Interviewer: A glutamate sits on a strand of our target, 2-dehydro-3-deoxyphosphogluconate aldolase/(4S)-4-hydroxy-2-oxoglutarate aldolase, in a site made largely of nonpolar residues. Facing it is a 115-residue nanobody.

The target is: MVTFGNVLRSTRLVGIVRGDGVGNTRDAVRVLFESGVRLVEVSLTGPGALEAISAVQVPDGCWLGAGTVRTRSQVSAAIAAGATFAVSPALTESVAACVDAGLPILAGAFTPTEVETALSLGVEAVKLFPASAGGPAYLSALRQPFPDVPFVPVGGVGVAEAEAYLAAGAIAVGVGSPLVGDAASGGDLTALADRAARFVTLASS

The starting nanobody is: QLQLVESGGGLVQAGGSMRLSCAASRNVRFKSVGWHRQAPGKQRELVAKINIFGTDYADSVKGRFTISRDNTKNTVYLQMNSLKVEDTAVYYCAADYGFFSQEYWGQGTQVTVSS

This is the structural model for those sequences.
């Protein structure tokens, strides 16, 4: 059964794209999917993000989401654009809106109280954000009282950091600039595919 | 937190038709929902599933069964046509939902196909 949660657990990687316009964003997302990244979110802070989401032909078994989703109206707009999951930076009104719509949500949290609140709201996983503020040791500490929580560290996660977070028990990692670089702003898409292959290989081990 | 309630089962003659319903207590629009069945003395088997990518069917029911979804009613249907005695089973609805995408099951509805 191909579910969002099963794909998250098995591929252990979420690609985060913040592009400079519809065309560059769409092209970067396409290359990520072609390179084996199965879960990709497009940040709504990027120009033309919703239009880019609508423009991507999403392969079978892949999930295209909207990132930086903070409001109820943004949830509605993301669904209308064709997003199949959402990511929020915090426990904003978008989280309940996603849960009410049945839309899988990775909700941003950092402290034990915020983790507990996210669980009570029914999120798909906890986006540990910003991950770089505490590092893998902080994740290990959070996992003591929350051993069964699906944590997805996001923020400052390169290849070495991804390896460390996965070893510390994260179910997946969210990777932005270290994966995408400038590829969603007109940069080299072949280089993007190469970086994606490294992360996919790492997440598979 | 997710409750699934199957209905529409009963007795039907071979060659007949029947529609099962699975009412979900929460919105399952973006979730995977499937029908499984368990015949007496057999293991439970997947019959049909529906998700955001489409539908899939067991070989034994292809062309006879159709799964569909009404998102406004949070209900998933199994239309069963050209029923055979071999289709006699308890039919269960299952879906993933919520934290960890845990799999939830209904209590089942009996379908009996008489010759």
């Amino acid at each position: 059964m191909v579910t969002f949660g099963n794909v998250l657990r098995s591929t252990r990687l979420v690609g985060i794209v913040r592009g400079d316009g519809v065309g560059n964003t769409r092209d970067a997302v396409r290359v990520l999917f072609e390179s084996g990244v199965r879960l990709v979110e497009v940040s709504l802070t990027g120009p033309g993000a919703l239009e880019a989401i609508s423009a991507v032909q999403v392969p079978d078994g892949c999930w295209l989401g909207a990132g930086t989703v903070r409001t109820r109206s943004q949830v509605s707009a993301a669904i209308a654009a064709g997003a199949t999951f959402a990511v929020s930076p915090a426990l904003t009104e978008s989280v309940a809106a996603c849960v009410d719509a049945g839309l899988p949500i990775l909700a941003g949290a950092f402290t034990p109280t915020e983790v507990e609140t996210a669980l009570s709201l029914g999120v798909e996983a906890v986006k540990l954000f910003p991950a770089s503020a505490g590092g893998p040791a902080y994740l290990s500490a959070l996992r003591q009282p929350f051993p069964d929580v699906p944590f997805v560290p996001v923020g400052g996660v390169g290849v070495a950091e991804a390896e460390a977070y996965l070893a510390a028990g994260a179910i997946a990692v969210g990777v932005g600039s270290p994966l995408v670089g400038d590829a969603a702003s007109g940069g080299d898409l072949t280089a993007l595919a190469d970086r994606a292959a490294r992360f996919v290989t790492l997440a598979s081990s | 937190q997710l409750q699934l309630v199957e209905s529409g089962g009963g007795l039907v003659q071979a060659g007949g038709s029947m529609r099962l319903s699975c009412a979900a207590s929460r919105n399952v629009r973006f979730k995977s929902v499937g029908w499984h069945r368990q015949a007496p003395g057999k293991q439970r088997e997947l019959v049909a599933k529906i998700n955001i990518f489409g539908t899939d069917y067991a070989d034994s029911v292809k062309g006879r069964f159709t799964i569909s979804r009404d998102n406004t009613k949070n209900t998933v249907y199994l239309q069963m046509n050209s029923l055979k005695v071999e289709d006699t089973a308890v039919y269960y609805c299952a879906a993933d939902y919520g934290f960890f995408s845990q799999e939830y099951w209904g209590q089942g509805t009996q379908v009996t196909v008489s010759s």

How do they meet?

Designer: Numbering each chain sequentially, without an antibody scheme, that glutamate is target E124, and it pairs with binder K31 and S101. Binder F30, I52, F53, F99 and F100 supply nonpolar packing. All structures and outcomes here come from computation, not measurement.

Interviewer: What does F100L do in CDR3?

Designer: Predicted binding is much weaker than for the start, which remains the running best. Binder F100 lies against target R9 and P150, and its backbone hydrogen-bonds to R9. Leucine offers less surface, but the variant cannot be placed reliably, so the cause is uncertain.

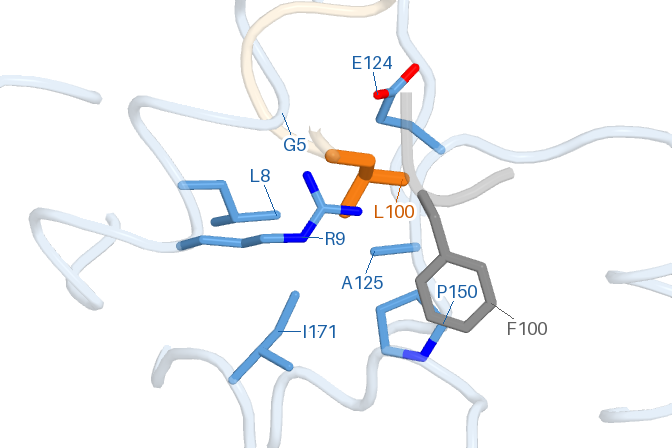
F100L with target R9, E124, P150 and I171, showing the old side chain in gray, the new one in orange and target residues in blue. These views use one predicted model apiece and draw its polar contacts as dashes; the text goes by what most predictions agree on, which may be fewer bonds.

Interviewer: And K31R, in CDR1?

Designer: Predicted affinity increases greatly, making this the running best. Arginine keeps lysine's salt bridge to target E124, adds a hydrogen bond to the backbone of target G102 and rests against P104. Its broad guanidinium group probably lets it serve both polar partners at once.

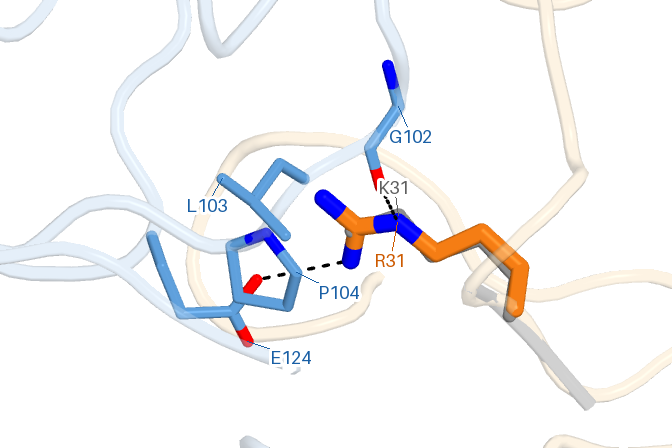
K31R with target G102, L103, P104 and E124.

Interviewer: What about N27L in the same loop?

Designer: Predicted binding is sharply reduced, so N27 stays. In the running best it touches target A101, while the leucine variant has no dependable pose. A small polar residue may suit this spot or the loop's shape better.

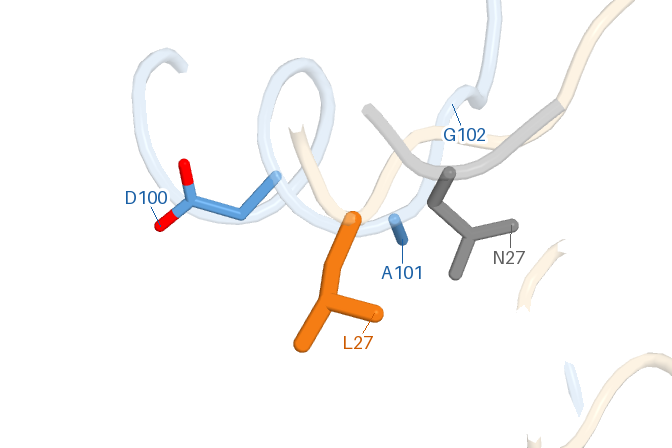
N27L with target D100, A101 and G102.

Interviewer: How does S32R fare?

Designer: It is expected to hurt considerably and is dropped. This CDR1 serine only grazes target V2 and T3, whereas arginine packs against T3. Those contacts don't explain the loss, though the added bulk and charge may be hard to accommodate.

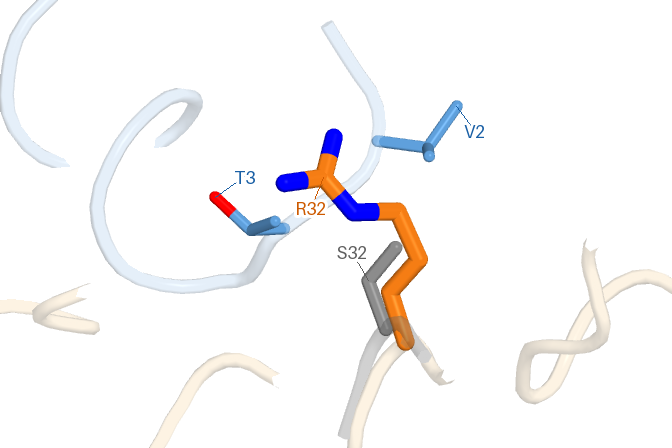
S32R with target V2 and T3.

Interviewer: What happens with R31I?

Designer: Predicted binding is far weaker, and arginine is retained. No trustworthy pose emerges, but a branched hydrocarbon can supply neither the salt bridge to target E124 nor the hydrogen bond to G102, which plausibly accounts for the result.

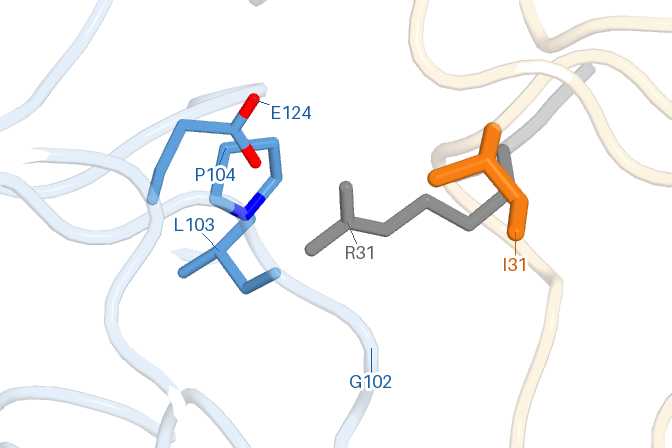
R31I with target G102, P104 and E124.

Interviewer: And F100L, now with R31 present?

Designer: Predicted binding is improved, and this variant becomes the running best. Leucine preserves the packing against target P150 and I171 and the backbone-to-backbone hydrogen bond with E124. It gives up target R9, and binder F30 loses touch with target T84.

The two F100L variants differ only at binder position 31. With R31, F100 already has the E124 and I171 contacts that it lacks in the start, so arginine may seat CDR3 in a way that suits leucine.

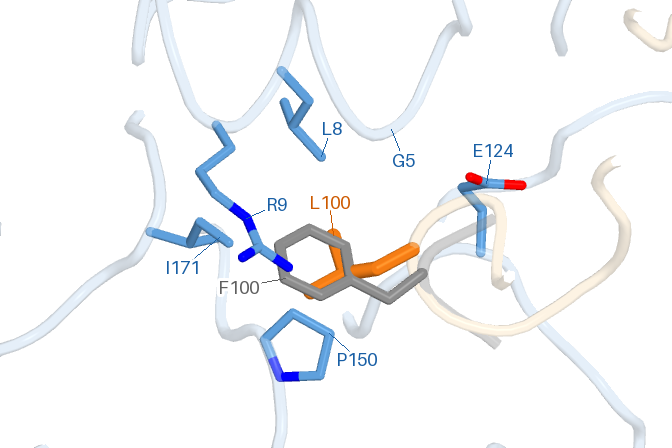
F100L with target R9, E124, P150 and I171.

Interviewer: What does L100Q do there?

Designer: Predicted affinity decreases, so leucine carries forward. Glutamine keeps the contacts with target E124 and P150 and adds hydrogen bonds to R9 and the D148 backbone, but no longer packs against I171. The new bonds may not repay the lost packing and the cost of taking an amide out of water.

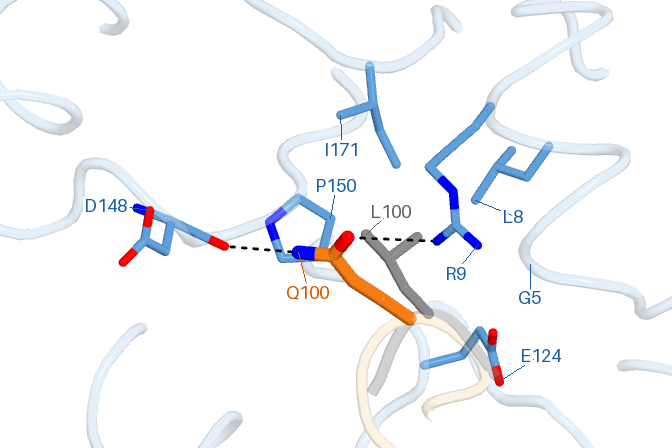
L100Q with target R9, E124, D148, P150 and I171.

Interviewer: How about S101P, next door in CDR3?

Designer: Predicted binding is greatly reduced, and serine stays. It touches target T3, hydrogen-bonds to the G5 backbone and holds E124 through both its side chain and its backbone. The variant's placement is unresolved, but proline lacks a hydroxyl and a backbone NH, so it probably breaks this network.

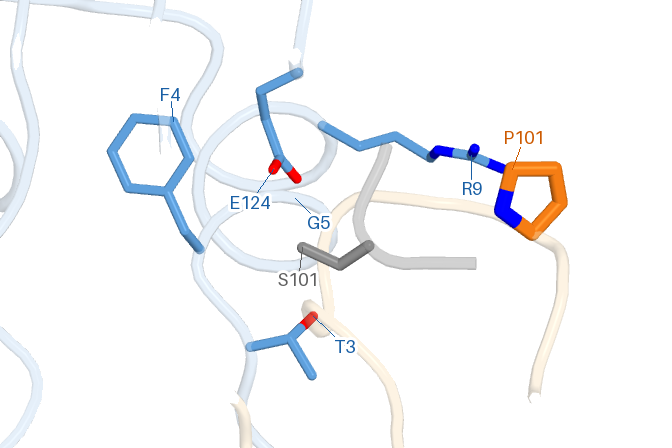
S101P with target T3, G5 and E124.

Interviewer: Back in CDR1, what about R31W?

Designer: This mutation is expected to hurt badly and is not kept. The variant has no reliable pose. Tryptophan cannot replace arginine's charge pairing with target E124, and its rigid rings may fit poorly beside G102 and P104.

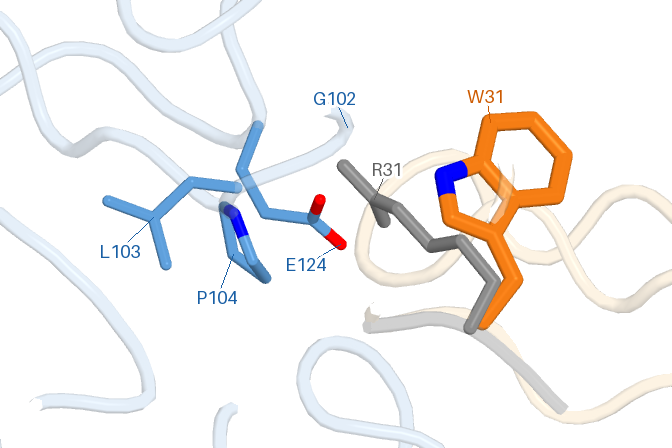
R31W with target G102, P104 and E124.

Interviewer: What follows from D96N in CDR3?

Designer: Predicted affinity decreases steeply, so D96 remains. Aspartate touches target T3, and asparagine touches both T3 and M1. Elsewhere, binder N27 gains target G102, binder F30 regains target T84, and binder S101 loses target T3. These shifts offer no clear explanation, but the negative charge may matter.

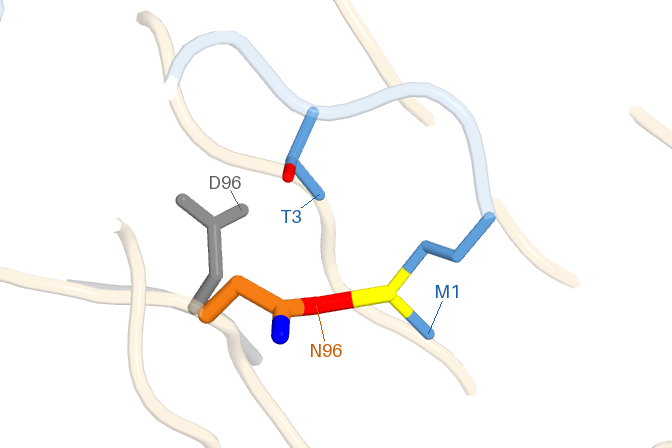
D96N with target M1 and T3.

Interviewer: And F30W in CDR1?

Designer: Predicted binding is much weaker, leaving the running best as it is. Phenylalanine nestles against target I79, G102 and L103. Tryptophan may be too large for that space, although without a credible pose this is only an inference.

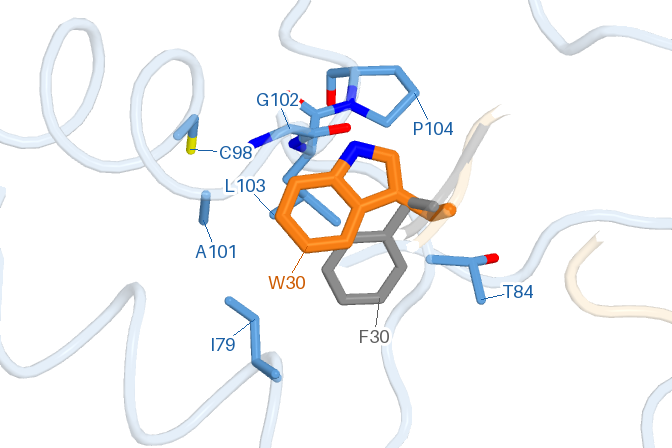
F30W with target I79, T84, G102 and L103.

Interviewer: How does S101G compare?

Designer: Predicted binding is reduced, and serine is kept. Glycine only brushes target E124, losing serine's hydrogen bonds and its contact with T3. The backbone of binder L100 also switches from target E124 to R9, while binder F30 picks up target T84. Together with the proline result, this suggests that serine's hydroxyl helps anchor the loop.

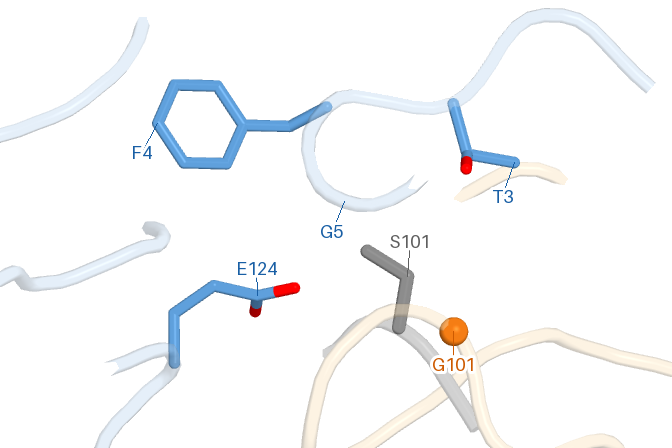
S101G with target T3, G5 and E124.

Interviewer: What does N51E do in CDR2?

Designer: Predicted affinity decreases a great deal, so N51 stays. It makes only glancing contact with target V2, and the variant cannot be positioned with confidence. The contacts leave this unexplained, though a longer, charged side chain might disturb the loop.

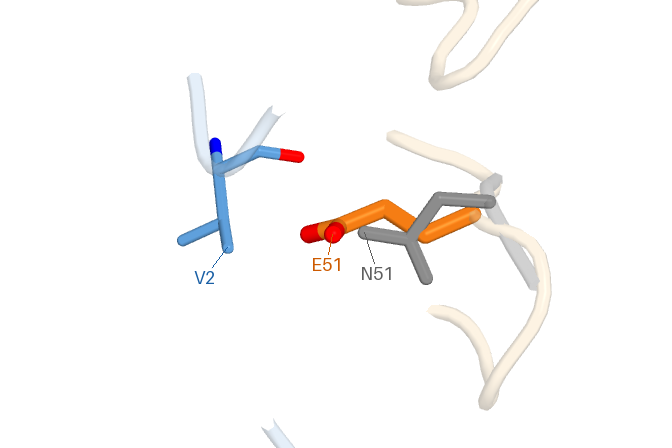
N51E with target V2.

Interviewer: What about F99L in CDR3?

Designer: Predicted binding is stronger, giving a new running best. Leucine retains phenylalanine's contacts with target L119 and P150 and also reaches V123, so its branched shape may fit this nonpolar patch more closely. A salt bridge also appears between binder R26 and target D100, and may contribute.

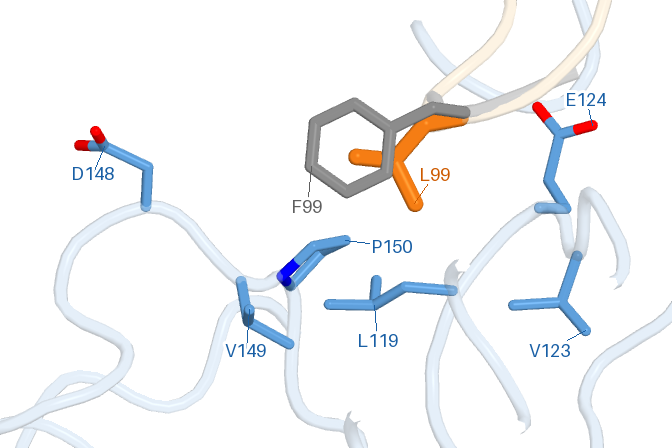
F99L with target L119, V123 and P150.

Interviewer: And R31M?

Designer: Predicted binding is heavily reduced, and R31 is retained. Methionine is long and flexible, but cannot reproduce the salt bridge to target E124 or donate a hydrogen bond to G102. As with isoleucine and tryptophan, no convincing pose results, suggesting that packing alone is insufficient here.

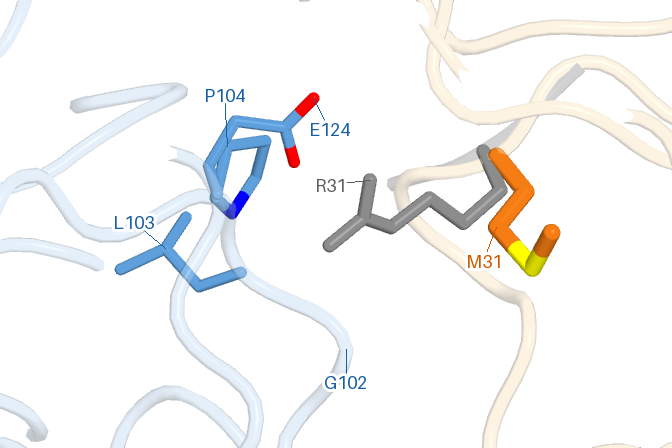
R31M with target G102, P104 and E124.

Interviewer: Which design is best overall?

Designer: The one carrying K31R+F99L+F100L. Its predicted binding is much stronger than the start's, and its interface is modelled with confidence.

Its sequence is: QLQLVESGGGLVQAGGSMRLSCAASRNVRFRSVGWHRQAPGKQRELVAKINIFGTDYADSVKGRFTISRDNTKNTVYLQMNSLKVEDTAVYYCAADYGLLSQEYWGQGTQVTVSS

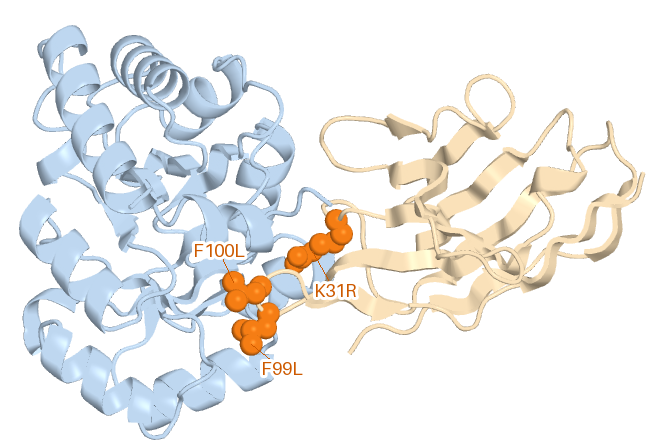
The whole final complex, with the target in pale blue, the binder in pale orange and the side chains that differ from the start as orange spheres.

Interviewer: So what does this target want from a binder?

Designer: The predictions favor a polar network around target E124, with closely fitted nonpolar residues nearby. At binder position 31 they favor arginine, which reaches both target E124 and the G102 backbone. At binder position 101 they favor serine, which links target E124 and the G5 backbone.

With R31 present, leucine is preferred at binder positions 99 and 100, covering target L119, V123, P150 and I171. Binder F30 suits the patch around target I79 and L103. Binder I52 and F53 lie against target W63, though no variant tests them.

The predictions argue against uncharged hydrophobic residues at binder position 31, proline or glycine at 101, tryptophan at 30 and glutamine at 100. They also favor keeping binder N27, S32, N51 and D96: despite their sparse contacts, the replacement tried at each is expected to hurt greatly.